Client: How does a small binder cover a greasy patch that is bordered by charges of both signs and a loop? That is the problem at this site on the cell division protein ZapA from Halodesulfovibrio.

The target sequence is: MRSFNLKILGTEVSFKSEADHDTVERAKVLVEDRYNALYSPGMPISKEKLLTFLLLGLADDYLQTADKLHALEERLERLTTKVESCADNNAAPQE

The starting minibinder is: NRRRRAAEEVVRAHRREMRLFGLMMQAVRNDEETGDSPEEKKEKIRIIAARARQVARADLREVRALGVAEAIREAERIFRQFERFVEALLN

A model of the two together, with the target as the first chain:
Amino acid sequence: MRSFNLKILGTEVSFKSEADHDTVERAKVLVEDRYNALYSPGMPISKEKLLTFLLLGLADDYLQTADKLHALEERLERLTTKVESCADNNAAPQE
Amino acid sequence: NRRRRAAEEVVRAHRREMRLFGLMMQAVRNDEETGDSPEEKKEKIRIIAARARQVARADLREVRALGVAEAIREAERIFRQFERFVEALLN
């Protein structure tokens, strides 16, 4: 368990986590890069709403990745079934 | 192919960004809490659209540098759709 003190998007947070420092730093960089893509000085959107859209974008990425993983798992399962069918045909000649 | 995969990643980011900017502009149009006049809302939408164009032009430069024709066409299509959406909101 590690203790972290971070300043992220101007907000200080402290927490404990099993994650290593590289994982937490990479997450911070990702969040800040995504925020900076949306943000410009003088933007007529509150920080709260901008953060909400940031979260929506991250959630969308997560769901697309989860869907892609599911599709790959299904494709692997079909290949496994096909290999098992071929092995059964080869292993089952009688007489 | 690494170049095709990199181009697909740029297009995916570009699509997400244009969608999010579009949602921000809709949120401004639909906001009834701030008391903005129609002209104040249009000015806010113009400012958000200006940032979106800046981001889109950087995305288009990146995907063009990668040279994957399908990715370039898709990124350009997404940007044209975004511009039509901005026009509809301002008219």

Consultant: It has to bury nonpolar surface while leaving polar groups with partners or access to water. All structures and outcomes here are computed, not measured. Each variant makes one swap in the running best and is compared with it.

Client: What happens with Phe21 to Tyr, in the binder's first helix?

Consultant: The modelled interaction gets much weaker. Phe21 rests against target Leu38, whereas the tyrosine variant cannot be placed reliably, so its contacts are unknown. The added hydroxyl may be costly to bury beside a leucine. Phe21 stays.

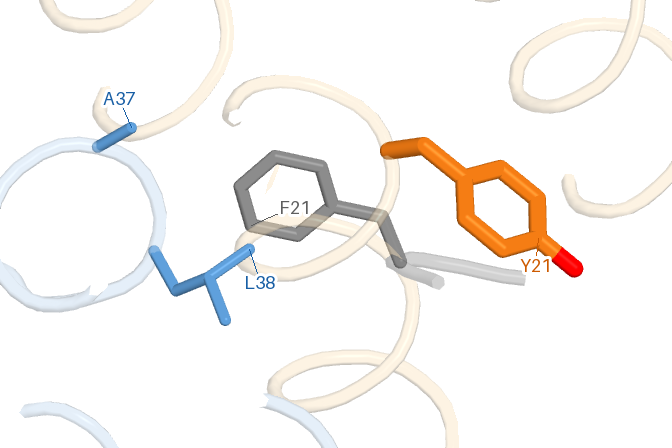
Phe21 to Tyr is laid onto the earlier design's pose, with the old side chain gray, the new one orange, and target Ala37 and Leu38 blue. Each close-up shows one of several predicted models, with close polar atoms joined by dashes; only those that persist from model to model count as bonds in the text.

Client: And Lys44 to Arg, in the binder's second helix?

Consultant: The swap is predicted to be tolerated, with no real gain. Lysine lies against Pro44 in the target's loop. Arginine keeps that contact and adds a hydrogen bond to the proline's backbone, which may do little more than replace a bond to water. The running best keeps Lys44.

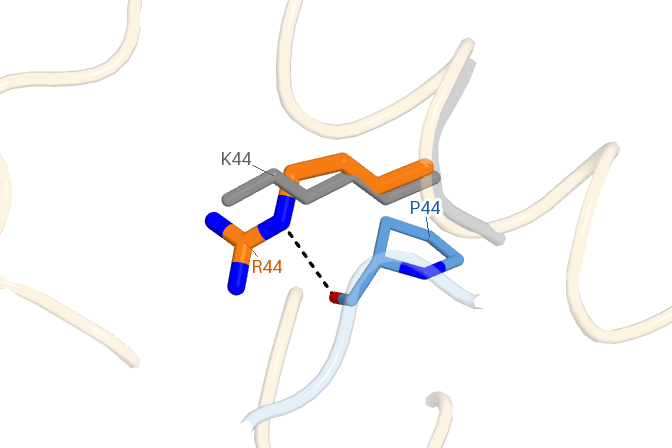
Lys44 to Arg is shown beside target Pro44.

Client: How does Glu17 to His fare, in the first helix?

Consultant: It is favored by the calculation, and His17 joins the running best. Both side chains only graze target Ala37, so the contacts do not explain the gain.

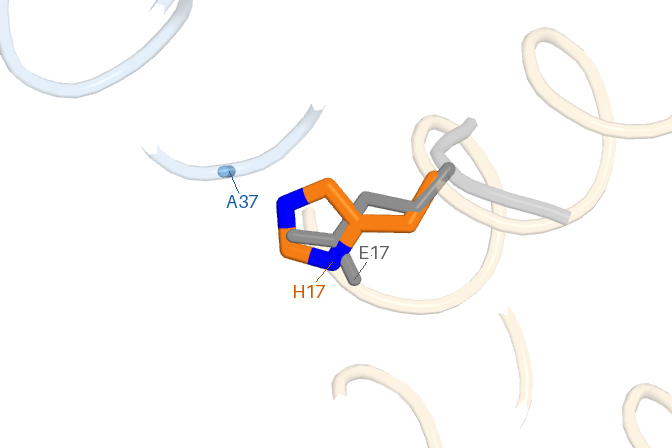
Glu17 to His is shown near target Ala37.

Client: What about Ala27 to Asp, farther along that helix?

Consultant: The modelled interaction gets stronger, so Asp27 is carried forward. Alanine touches only target Phe53. Aspartate keeps that contact and also reaches target Lys49, lying against it and forming a salt bridge. The longer reach, the charge pairing or both could account for the gain.

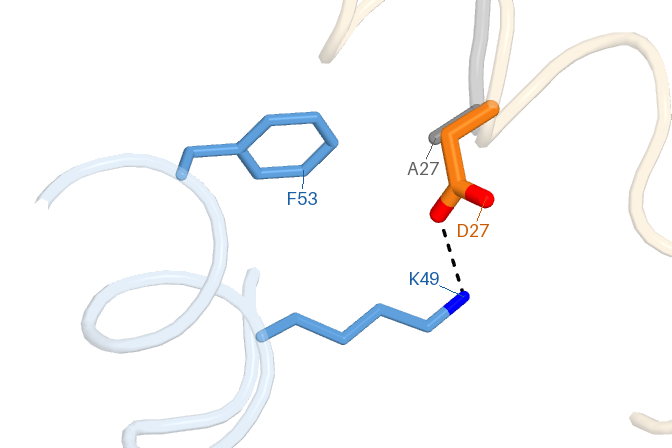
Ala27 to Asp appears with target Lys49 and Phe53.

Client: What does Arg51 to Gln do in the second helix?

Consultant: It is computed to be unfavorable, and Arg51 stays. Arginine hydrogen-bonds to the backbone of target Asn36, Ala37 and Tyr39. Glutamine still touches target Ser40 and Met43 but loses those bonds. Backbone carbonyls are often exposed where a helix ends, and arginine's long reach and multiple donors probably suit them better.

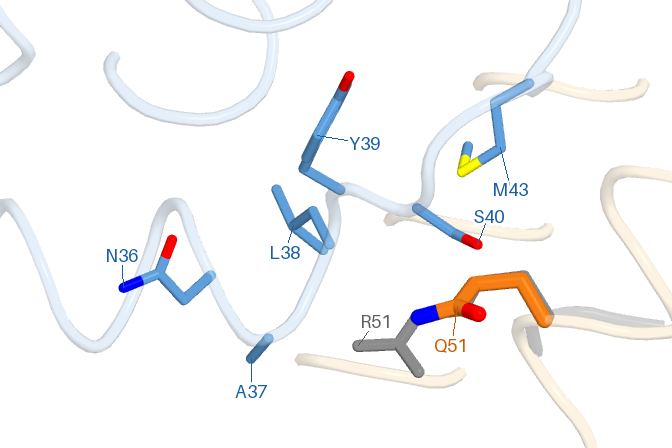
Arg51 to Gln is shown with target Asn36, Ala37, Tyr39, Ser40 and Met43.

Client: And Leu23 to Val, in the first helix?

Consultant: The calculation disfavors it, so Leu23 remains. Either residue contacts target Phe53, and no partner is lost. Valine is shorter and less suited to a helix, so it may cover the ring less well or unsettle the binder.

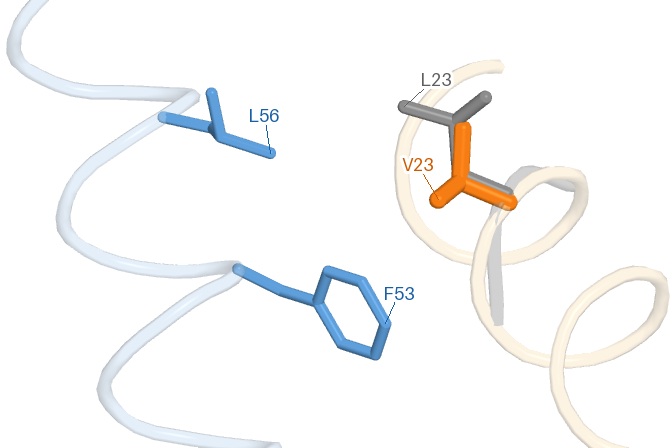
Leu23 to Val appears beside target Phe53 and Leu56.

Client: What comes of Asp27 to Tyr?

Consultant: The modelled interaction is about unchanged, and the running best keeps Asp27. Tyrosine gives up the salt bridge but still lies against target Lys49 and Phe53, and both it and binder Ile48 pick up target Ile45. Extra packing seems able to stand in for charge pairing here.

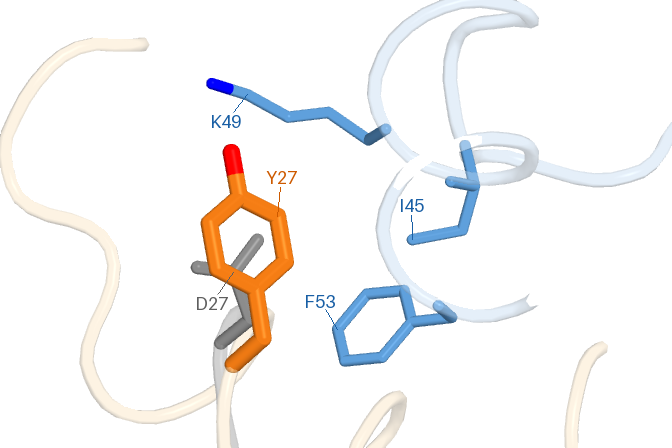
Asp27 to Tyr is shown with target Ile45, Lys49 and Phe53.

Client: How about Arg16 to Glu, a charge reversal in the first helix?

Consultant: That is predicted to be damaging. Although close to the like-charged target Arg34, Arg16 fits against that residue and target Gly57, and forms a salt bridge with target Asp61. Glutamate loses these contacts and sits near target Asp60 and Asp61, which probably repel it. Binder Arg12 takes up a bridge to Asp61, apparently without making up the loss. Arg16 stays.

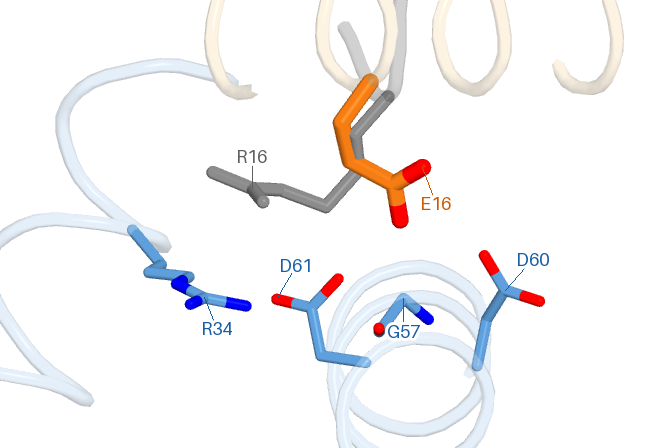
Arg16 to Glu appears among target Arg34, Gly57, Asp60 and Asp61.

Client: And Met24 to Val, on the same helix?

Consultant: It is strongly disfavored by the calculation, so Met24 is retained. Methionine spans target Leu38, Ile45 and Phe53. Valine no longer reaches Leu38, and binder Leu20 also loses touch with target Gly57. This suggests that a long, flexible side chain fills the nonpolar patch and helps seat the neighboring turn of helix.

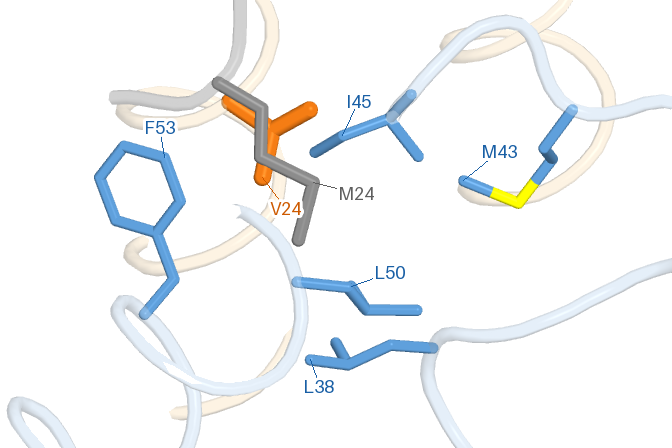
Met24 to Val is shown with target Leu38, Met43, Ile45, Leu50 and Phe53.

Client: What is the result of Arg19 to Trp, also in the first helix?

Consultant: The swap is predicted to be advantageous, and Trp19 enters the running best. Arginine only brushes target Asp60, while tryptophan settles against both Asp60 and target Leu56. Binder Arg12 also gains a salt bridge with target Asp61 and hydrogen bonds to its backbone and to target Thr65. The broad ring plausibly extends the buried surface, though the Arg12 contacts may contribute too.

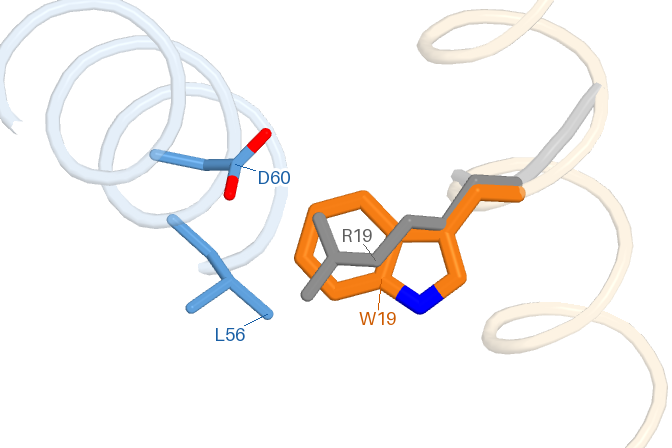
Arg19 to Trp appears beside target Leu56 and Asp60.

Client: With Trp19 in place, what does Arg16 to Glu do?

Consultant: The modelled interaction gets weaker here too, and Arg16 is kept. Glutamate now forms a salt bridge with target Arg34 and touches target Gly57, but it remains near the target's Asp60 and Asp61. Binder Arg12 also loses its hydrogen bonds. The acidic pair appears to matter more at this position than the single basic neighbor.

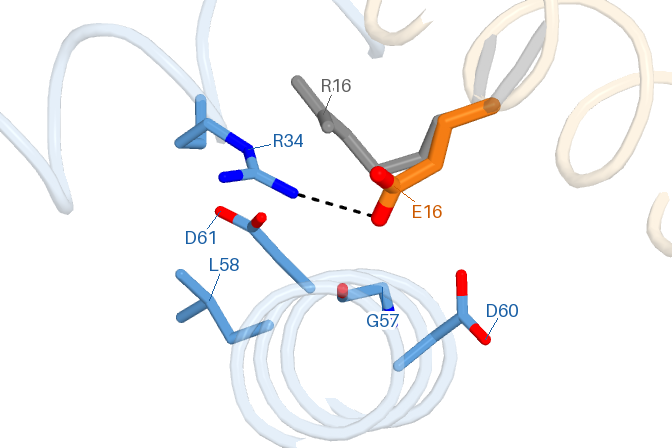
Arg16 to Glu is shown with target Arg34, Gly57, Leu58, Asp60 and Asp61.

Client: What about Val55 to Phe, in the second helix?

Consultant: It is computed to be highly unfavorable, so Val55 stays. Valine hardly reaches target Ala37, whereas phenylalanine rests on it. Binder Met24 gains target Leu50, and binder Ile48 gains target Ile45. These added contacts do not explain the loss, although the bulky ring might strain the binder's fold or fit.

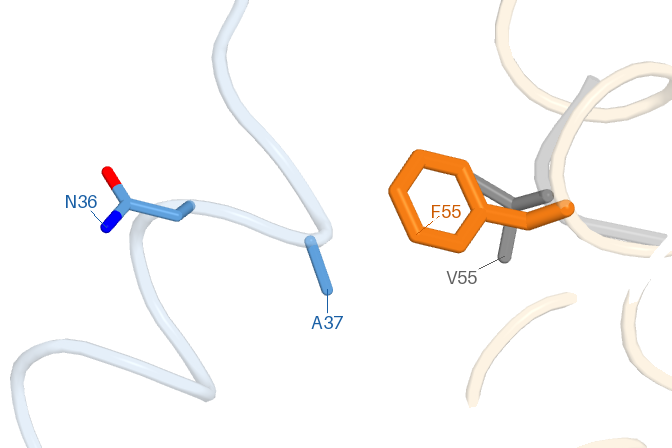
Val55 to Phe appears near target Asn36 and Ala37.

Client: And Val68 to Asp, in a loop of the binder?

Consultant: The calculation is essentially indifferent. Neither residue makes lasting contact with the target, which probably explains why the new charge matters little. Val68 is kept.

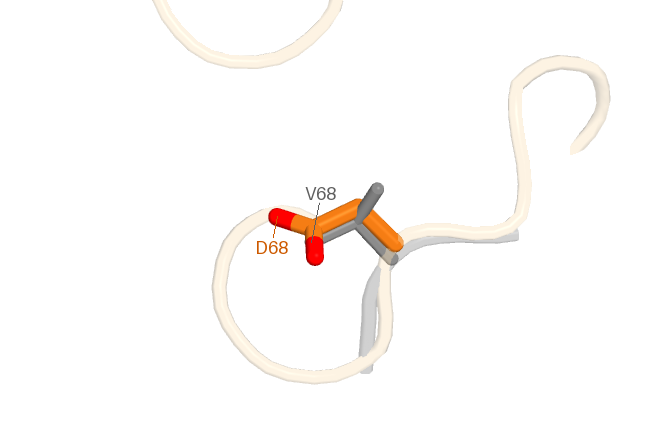
Val68 to Asp is shown with no target residue close enough to draw.

Client: How does Lys41 to Arg fare, in the second helix?

Consultant: It is predicted to be neutral, and Lys41 remains. The positive charge is preserved, and neither side chain steadily engages the target.

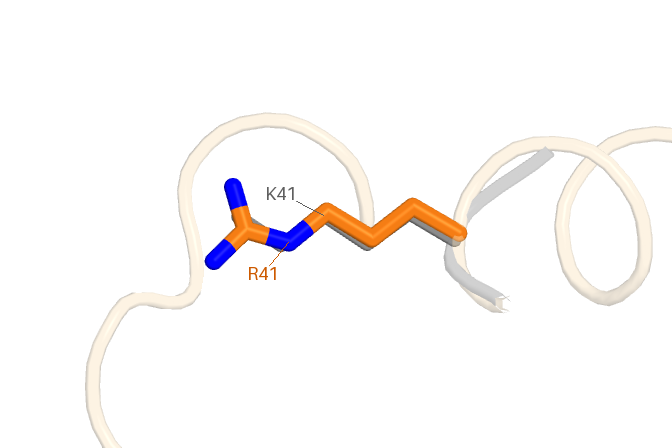
Lys41 to Arg is shown without any nearby target residue.

Client: What happens with Arg29 to Ala, in the first helix?

Consultant: The modelled interaction holds about level, so the running best keeps Arg29. Neither residue has a consistent partner on the target, suggesting that the interface does not depend on this side chain.

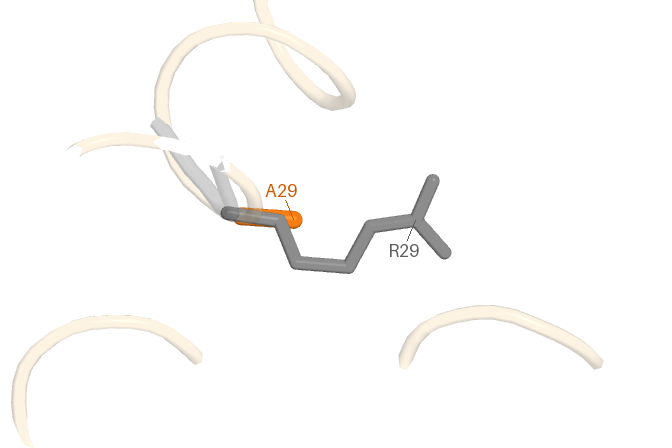
Arg29 to Ala appears with no target residue within drawing range.

Client: And Lys44 to Trp, in the second helix?

Consultant: This variant is disfavored by the calculation, and Lys44 stays. Tryptophan lies against target Pro44 as lysine does, and binder Ile47 gains target Met43, so the contacts give no clear cause. Since arginine is tolerated, the position may prefer a flexible, positive side chain to a rigid ring.

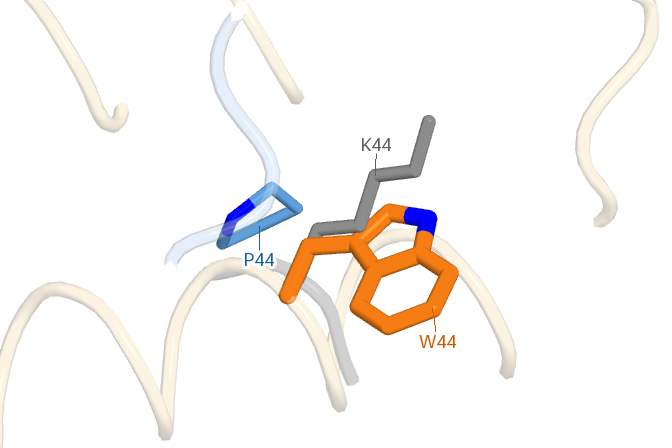
Lys44 to Trp is shown beside target Pro44.

Client: Which design comes out best overall?

Consultant: The one combining Glu17 to His, Ala27 to Asp and Arg19 to Trp. Its modelled interaction is much stronger than the starting design's, and its interface is predicted with confidence.

Its sequence is: NRRRRAAEEVVRAHRRHMWLFGLMMQDVRNDEETGDSPEEKKEKIRIIAARARQVARADLREVRALGVAEAIREAERIFRQFERFVEALLN

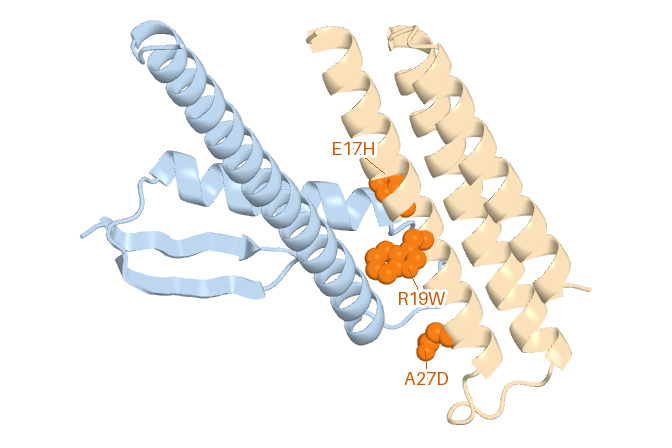
The whole final complex shows the target in pale blue and the binder in pale orange, with side chains that differ from the start as orange spheres.

Client: So what does this target want from a binder?

Consultant: The predictions favor a nonpolar face on the first helix, with Leu20, Phe21, Leu23 and Met24 covering the target's patch around Leu38 and Phe53. At its rim, they favor tryptophan at binder position 19, against target Leu56, and a side chain at 27 that reaches target Lys49, with aspartate and tyrosine doing about equally well. Histidine is preferred to glutamate at 17, for unclear reasons.

The modelled polar anchors include binder Arg12 and Arg16, both paired with target Asp61, and Arg51, which bonds to the backbone where a target helix ends. Binder Lys44, Ile47 and Ile48 gather around target Pro44.

The calculation argues most strongly against tyrosine at binder position 21, valine at 24 and phenylalanine at 55. It also disfavors glutamate at 16, valine at 23, glutamine at 51 and tryptophan at 44. The swaps tried away from the interface change little, and extra contacts alone do not ensure stronger predicted binding.